Scientist: How does a nanobody grip a mostly helical surface where greasy side chains lie among charged ones? The target is an Asp23/Gls24 family envelope stress response protein from Coriobacteriia.

The target sequence: MSESEMTEGMILGPGVVETIISMAASEVEGVASVGSFAASGLRNMIAAKPTTQGIAIQPGEGDNMAVDIHIEAYSGFPLPQLAAKLRTAIADAVALQVGRNVTAVDVYIDGIQFAS

The starting nanobody, numbered sequentially rather than by an antibody scheme: QVQLVESGGGVVQPGRSLRLSCAASGSTSSILIMGWYRQAPGKQRELVASILIGIDLINYADSVKGRFTISRDNSKNTMYLQMNSLKPEDTAVYYCYAYPKITADSPPGGSNVYWGQGTQVTVSS

Structure prediction before any mutation:
Amino acid sequence: MSESEMTEGMILGPGVVETIISMAASEVEGVASVGSFAASGLRNMIAAKPTTQGIAIQPGEGDNMAVDIHIEAYSGFPLPQLAAKLRTAIADAVALQVGRNVTAVDVYIDGIQFAS
Amino acid sequence: QVQLVESGGGVVQPGRSLRLSCAASGSTSSILIMGWYRQAPGKQRELVASILIGIDLINYADSVKGRFTISRDNSKNTMYLQMNSLKPEDTAVYYCYAYPKITADSPPGGSNVYWGQGTQVTVSS
Repeated sequence: MSESEMTEGMILGPGVVETIISMAASEVEGVASVGSFAASGLRNMIAAKPTTQGIAIQPGEGDNMAVDIHIEAYSGFPLPQLAAKLRTAIADAVALQVGRNVTAVDVYIDGIQFAS
Repeated sequence: QVQLVESGGGVVQPGRSLRLSCAASGSTSSILIMGWYRQAPGKQRELVASILIGIDLINYADSVKGRFTISRDNSKNTMYLQMNSLKPEDTAVYYCYAYPKITADSPPGGSNVYWGQGTQVTVSS
């Protein structure tokens, strides 16, 4: 067996960490969608886009990282509390799933949806 | 209200295998992430393996890749950690954990991670 067959940490494919973040964020009650209409709207209808739109990861030192995330929120949820829950959910999901430390989460609430 | 019960720990010689089990009960449909941490004496807890439930995305610590396998049975109420080719460095208390989805009733700055009681694994010649 060559050195290339030694067990190494699996290299995560492009967008895997963003997918983790998107899924964790989408499960927070009060989040209507992850990603903004402006960033994903008509262009996504023309070309299929992954679910990681609206998420940017800035690598930091060591295991640190920062996250920018764009969401639309449902009406009726206090936005400061929703943002705090999102920061917690994203940091927890990244730590528990991949073992990295999220030092900051910037939440952009790009719109409000009314639930029928 | 998720309750987790680990089993399967023990004392084994290097190179041997053990299979840990984590039985979950209560509000198990609310779980977003499950996995295993371990804590050796005098060290901090470290992630061993995890599953993001919705898409079954699995991650392993580098130190256990190729030797340990995380899995769930068809009922999805029991998670397993198959530990092969055990080394003395694997000696630790192993904890099953579960992280629930955050709801409107959840505190803004907090999340509750559910932990099992821990099961001792000792790898000793």

Colleague: It has to cover the nonpolar patches while giving buried polar groups a partner. All the structures and binding changes here are computed predictions, not observations.

Scientist: Is S50L, in CDR2, an upgrade?

Colleague: No, a large predicted downgrade. Serine packs against the target's Q97 and hydrogen-bonds to its backbone, while the mutant has no reliable pose. Leucine lacks the hydroxyl and may be too bulky.

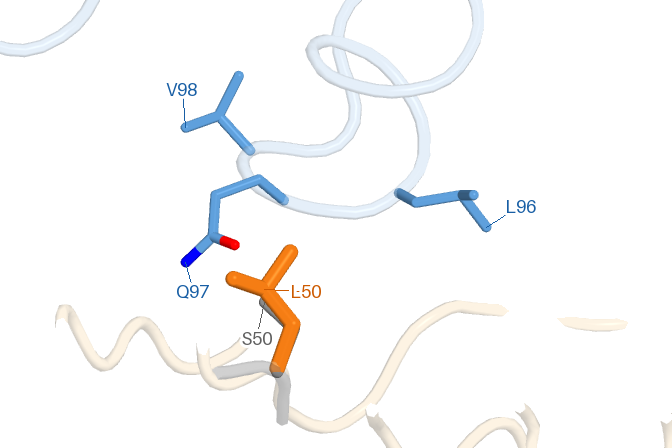
S50L overlaid on the earlier pose near target L96, Q97 and V98, with the old side chain gray, the new one orange and target residues blue. Throughout, dashed lines are the polar contacts of just the one model drawn; the text goes by what most predictions agree on, which may be fewer bonds.

Scientist: Say whether K101R, in CDR3, raises binding.

Colleague: It doesn't; predicted binding falls. Lysine packs on the target's E27 and forms a salt bridge with it. Arginine keeps the charge but leaves the pose uncertain, so shape may matter too.

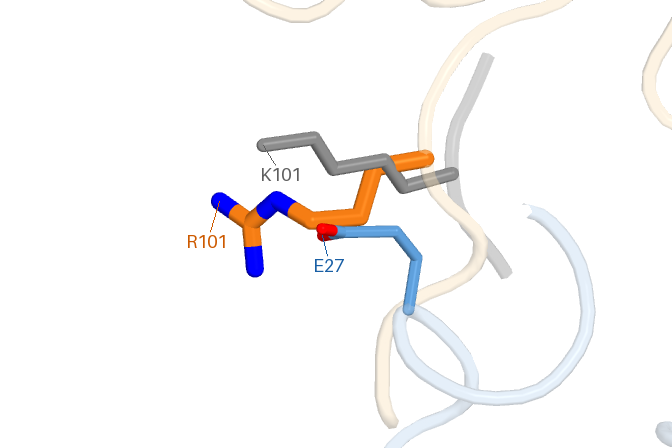
K101R beside target E27.

Scientist: Does I102V, next door, improve binding, or is it a liability?

Colleague: Neither; it's predicted to be neutral. Valine retains the packing on target V28 and K85 and the backbone-to-backbone hydrogen bond with E29. Being shorter, it loses A89, at no evident cost.

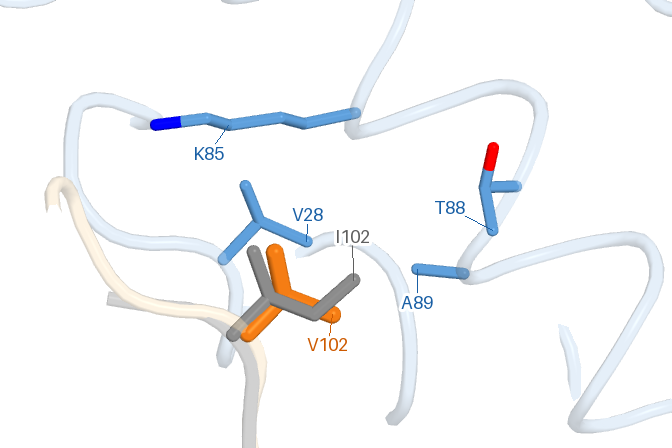
I102V among target V28, K85, T88 and A89.

Scientist: Does A104P give the target a stronger partner than the best design so far?

Colleague: No, a much weaker one in the prediction. This CDR3 alanine hydrogen-bonds through its backbone to target E29 and K85, and the mutant has no dependable pose. Proline removes the backbone NH and constrains the loop, which could disrupt those bonds.

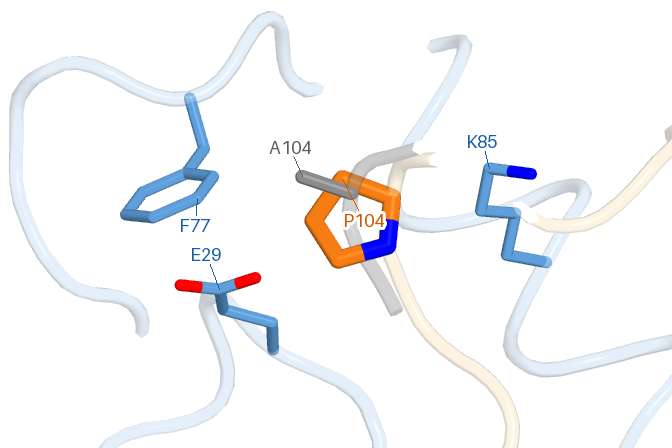
A104P near target E29, F77 and K85.

Scientist: Would I regret ordering G110T, also in CDR3?

Colleague: Not really; computed binding is about unchanged. Glycine and threonine both merely graze the target's T88. The binder's P108 gains packing on target K85, without apparent benefit.

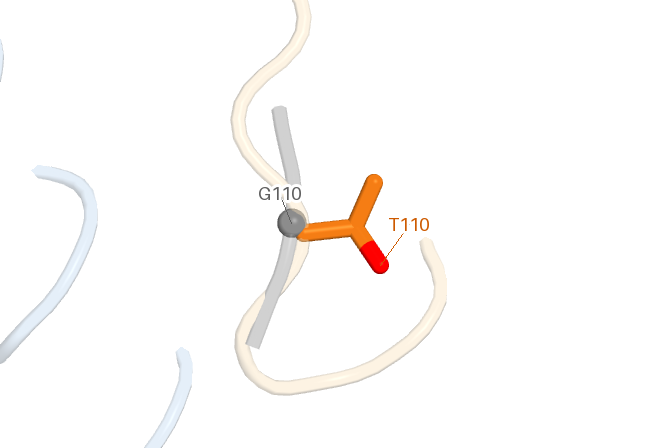
G110T, with no target residue close enough to draw.

Scientist: Is the P108R mutant worse at binding than the best design so far?

Colleague: Yes, it is predicted to be worse. This CDR3 proline packs on target Q81 and shares a backbone hydrogen bond with K85. Arginine leaves the pose in doubt, and its positive charge may sit badly near that lysine.

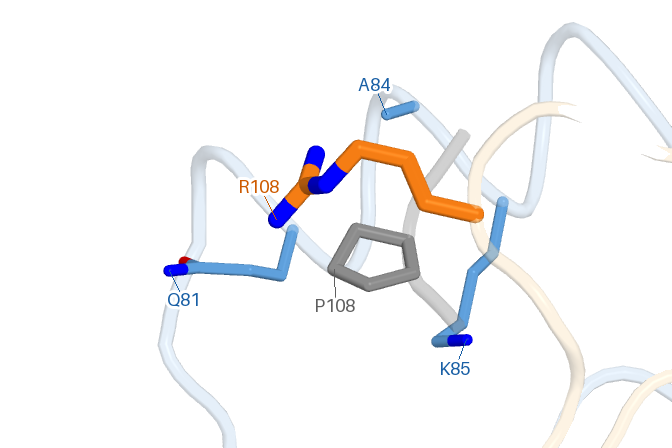
P108R near target Q81, A84 and K85.

Scientist: Back in CDR2, is I58V an upgrade?

Colleague: No, more of a predicted sidegrade. Either side chain only brushes the target's Q97, so trimming a carbon probably matters little. The binder's framework Y37 gains a hydrogen bond to the backbone of target A95, with no clear payoff.

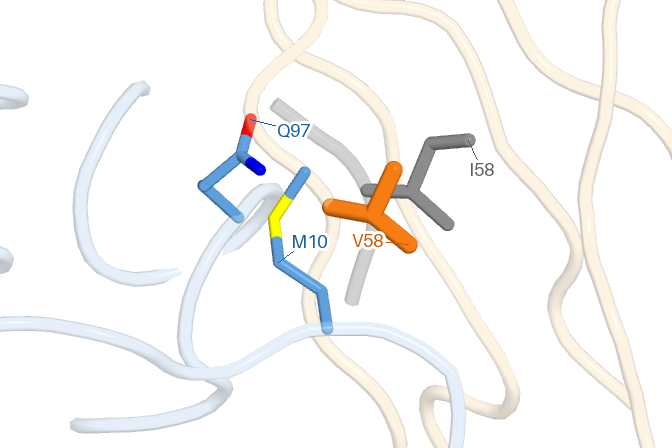
I58V near target M10 and Q97.

Scientist: Say whether S106T, in CDR3, raises binding.

Colleague: It doesn't; modelled binding is flat. The hydrogen bond to target K85 comes from the binder's backbone and survives the extra methyl. Elsewhere, binder Y37 bonds to target A95 and binder V113 packs on target L96, but the starting design remains the best so far.

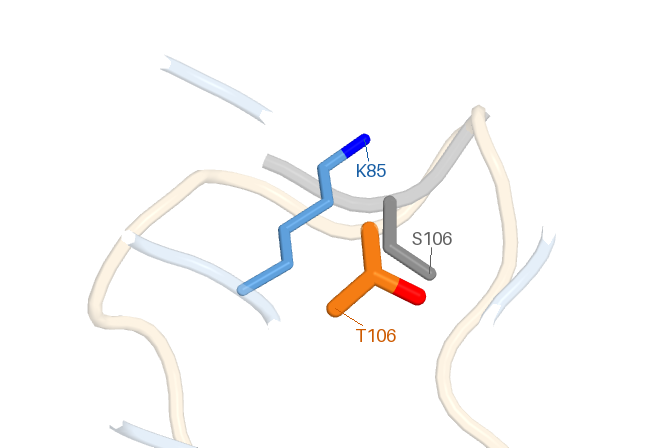
S106T beside target K85.

Scientist: Does I102L improve binding, or is it a liability?

Colleague: It improves predicted binding and is carried forward. Like isoleucine, leucine packs on target V28, K85 and A89 and keeps the backbone bond with E29, so its own contacts don't explain the gain. Its different branching may let the binder settle better: binder D62, Y99 and P108 gain packing on target G9, A89 and K85, respectively.

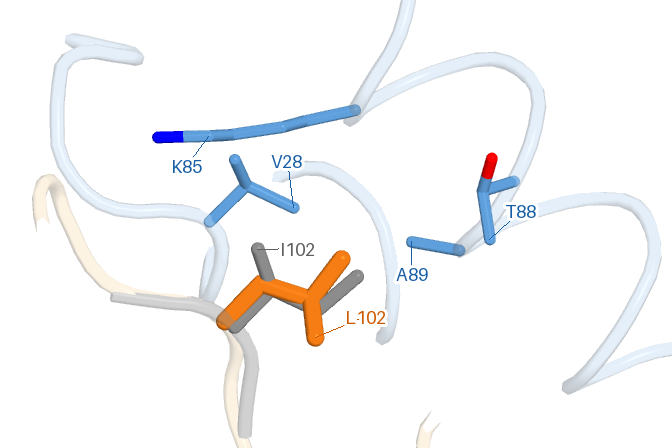
I102L among target V28, K85, T88 and A89.

Scientist: With L102 in place, does P108R give the target a stronger partner?

Colleague: No, the prediction is a weaker one. Proline packs on target Q81 and K85, whereas arginine makes no lasting contact, and binder L102 loses its packing on target V28. A long cationic side chain seems unsuitable in either background.

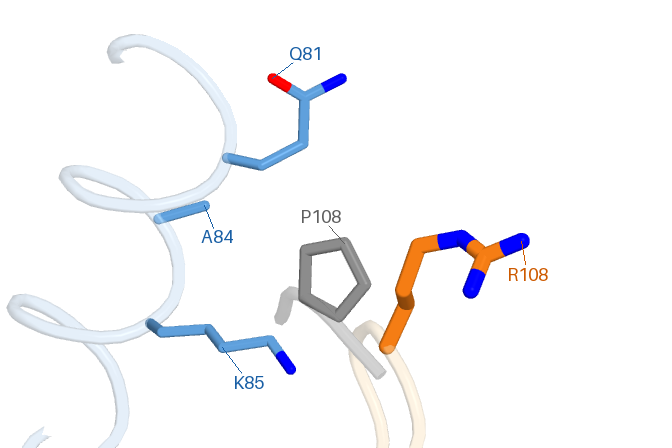
P108R in the L102 design, near target Q81, A84 and K85.

Scientist: Would I regret ordering P107W, one position earlier?

Colleague: Probably; predicted binding gets far worse. Proline hardly touches target K85, yet tryptophan leaves no trustworthy pose. The proline may shape CDR3, or the big ring may crowd the target's helix.

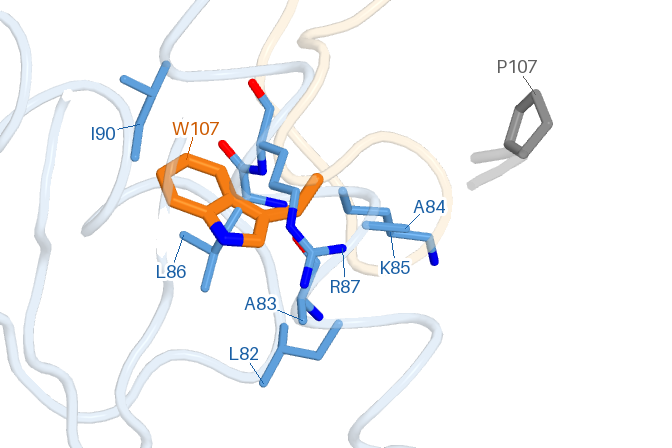
P107W overlaid on the earlier pose, beside target residues L82 through R87 and I90.

Scientist: Is the N59Y mutant, in CDR2, worse than the best design so far?

Colleague: No, it is predicted to be better, and it becomes the new best. In the L102 design, asparagine packs only on target M10. Tyrosine keeps that and adds Q97 and V98, so its broad ring plausibly covers more nonpolar surface.

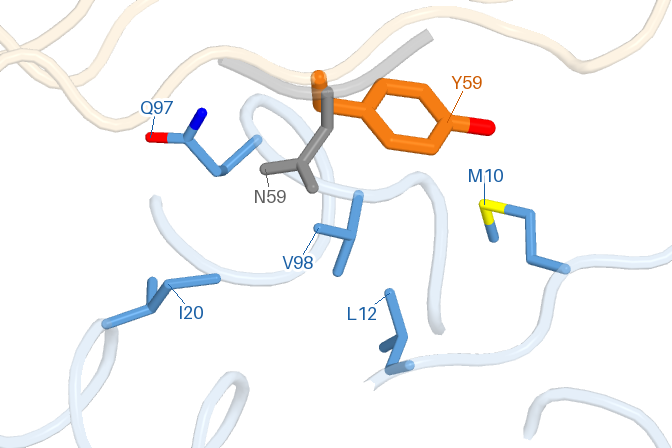
N59Y among target M10, L12, I20, Q97 and V98.

Scientist: Is L57Y, in the same loop, an upgrade?

Colleague: No, a steep computed downgrade. Leucine packs on target I20 and hydrogen-bonds through its backbone to Q97. Tyrosine packs on V16, I20 and Q97 but loses that bond. Binder S50 switches its hydrogen bond from the backbone of target Q97 to that of L96, and binder Y59 leaves target M10. Although binder L52 gains target I20, the ring seems to shift CDR2 unfavorably.

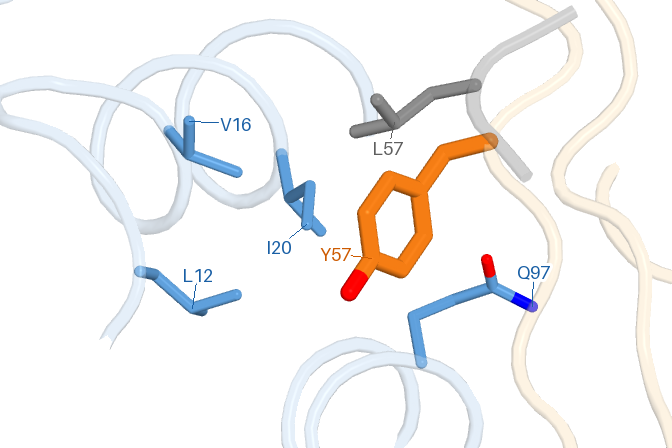
L57Y among target L12, V16, I20 and Q97.

Scientist: Say whether Y97H, in the binder's CDR3, raises binding.

Colleague: It doesn't; predicted binding drops sharply. Tyrosine packs on target L96 and hydrogen-bonds to its backbone. Histidine gives no convincing pose, perhaps because it is too short and polar to do both jobs.

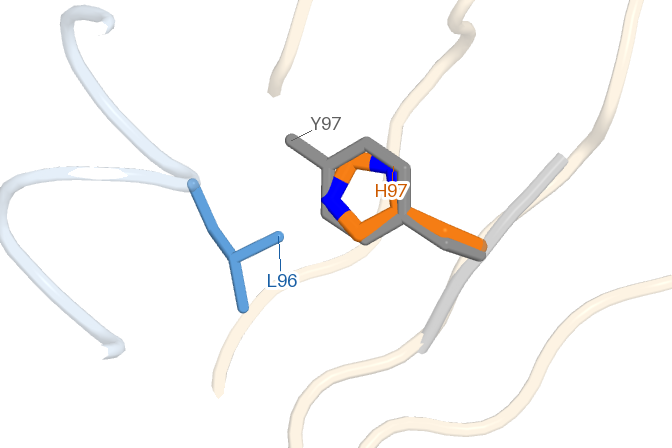
Y97H overlaid on the earlier pose beside target L96.

Scientist: Does S106W improve binding, or is it a liability?

Colleague: It's a major predicted liability. The backbone hydrogen bond to target K85 gives way to a glancing touch, and binder Y59 loses target M10. Since threonine is tolerated here, tryptophan's bulk probably displaces the loop.

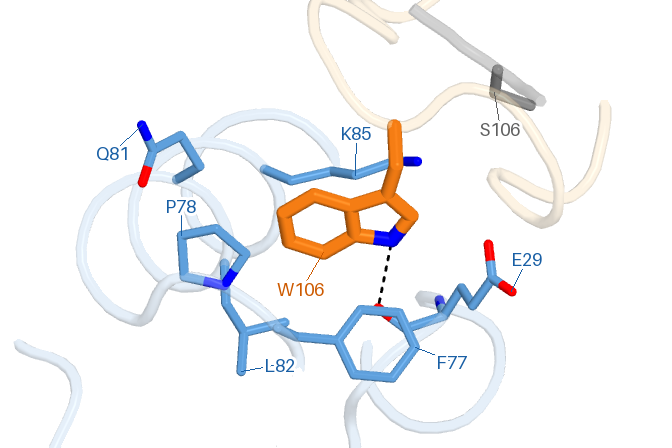
S106W, with the old binder overlaid on the new pose, near target E29, F77, P78, Q81, L82 and K85.

Scientist: Does P108I give the target a stronger partner than the best design so far?

Colleague: Yes, a stronger one by prediction, so it is kept. In the design carrying L102 and Y59, proline only skims target Q81, A84 and K85. Isoleucine packs on all three, and binder L52 gains target I20. A branched hydrocarbon probably suits the alanine and its neighbors' aliphatic stems better than charged arginine does.

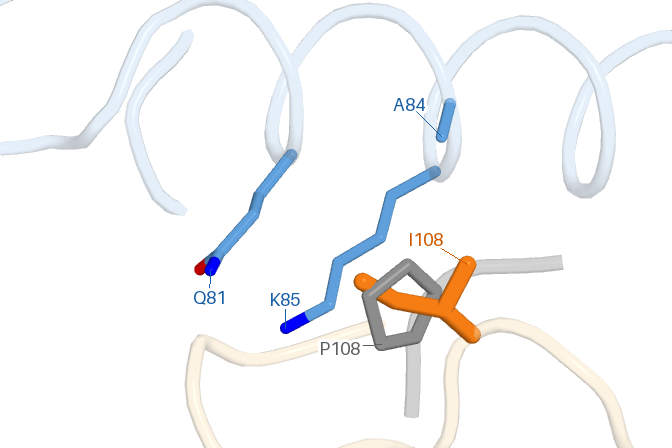
P108I against target Q81, A84 and K85.

Scientist: Would I regret ordering V113Y, in CDR3?

Colleague: Probably; expected binding gets worse. Valine just brushes target L96, while tyrosine packs on D92 and L96. But binder S50 loses both its packing and its hydrogen bond with target Q97, which may outweigh the new contacts.

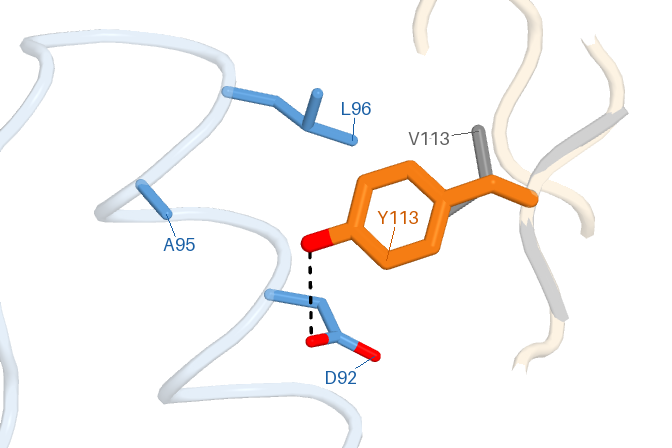
V113Y near target D92, A95 and L96.

Scientist: Which design comes out best overall?

Colleague: The one combining I102L, N59Y and P108I. It is predicted to bind far better than the start, with a confidently modelled interface.

Its sequence: QVQLVESGGGVVQPGRSLRLSCAASGSTSSILIMGWYRQAPGKQRELVASILIGIDLIYYADSVKGRFTISRDNSKNTMYLQMNSLKPEDTAVYYCYAYPKLTADSPIGGSNVYWGQGTQVTVSS

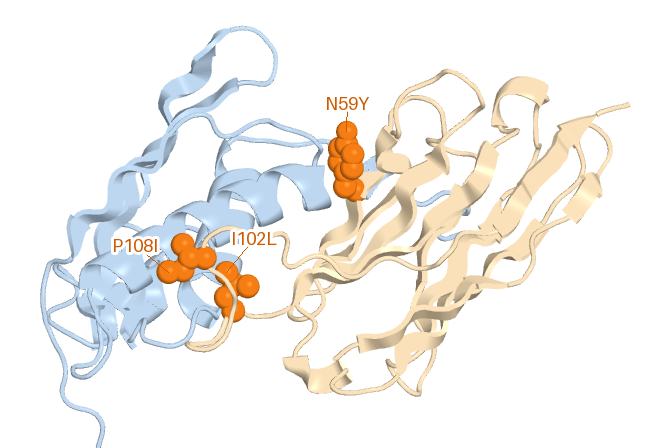
The final complex, with the target pale blue, the binder pale orange and the changed side chains as orange spheres.

Scientist: So what does this target want from a binder?

Colleague: The predictions favor nonpolar packing around well-placed polar anchors. On the binder, those anchors are a small hydroxyl at S50 for target Q97, tyrosines at 97 and 99 for target L96 and D92, and lysine at 101 for target E27. The CDR3 backbone at 102 to 104 and at 106 supplies hydrogen bonds to target E29 and K85.

For packing, they favor binder L52 and L57 on target I20, and an aromatic at 59, which finally rests on target L12, Q97 and V98. They also favor leucine at 102 against target A89, and isoleucine at 108 against target Q81, A84 and K85.

They disfavor leucine at 50, histidine at 97, arginine at 101 or 108, proline at 104, and large aromatics at 57, 106, 107 or 113. Added bulk appears to help where it fills available space without disturbing the hydrogen bonds around it.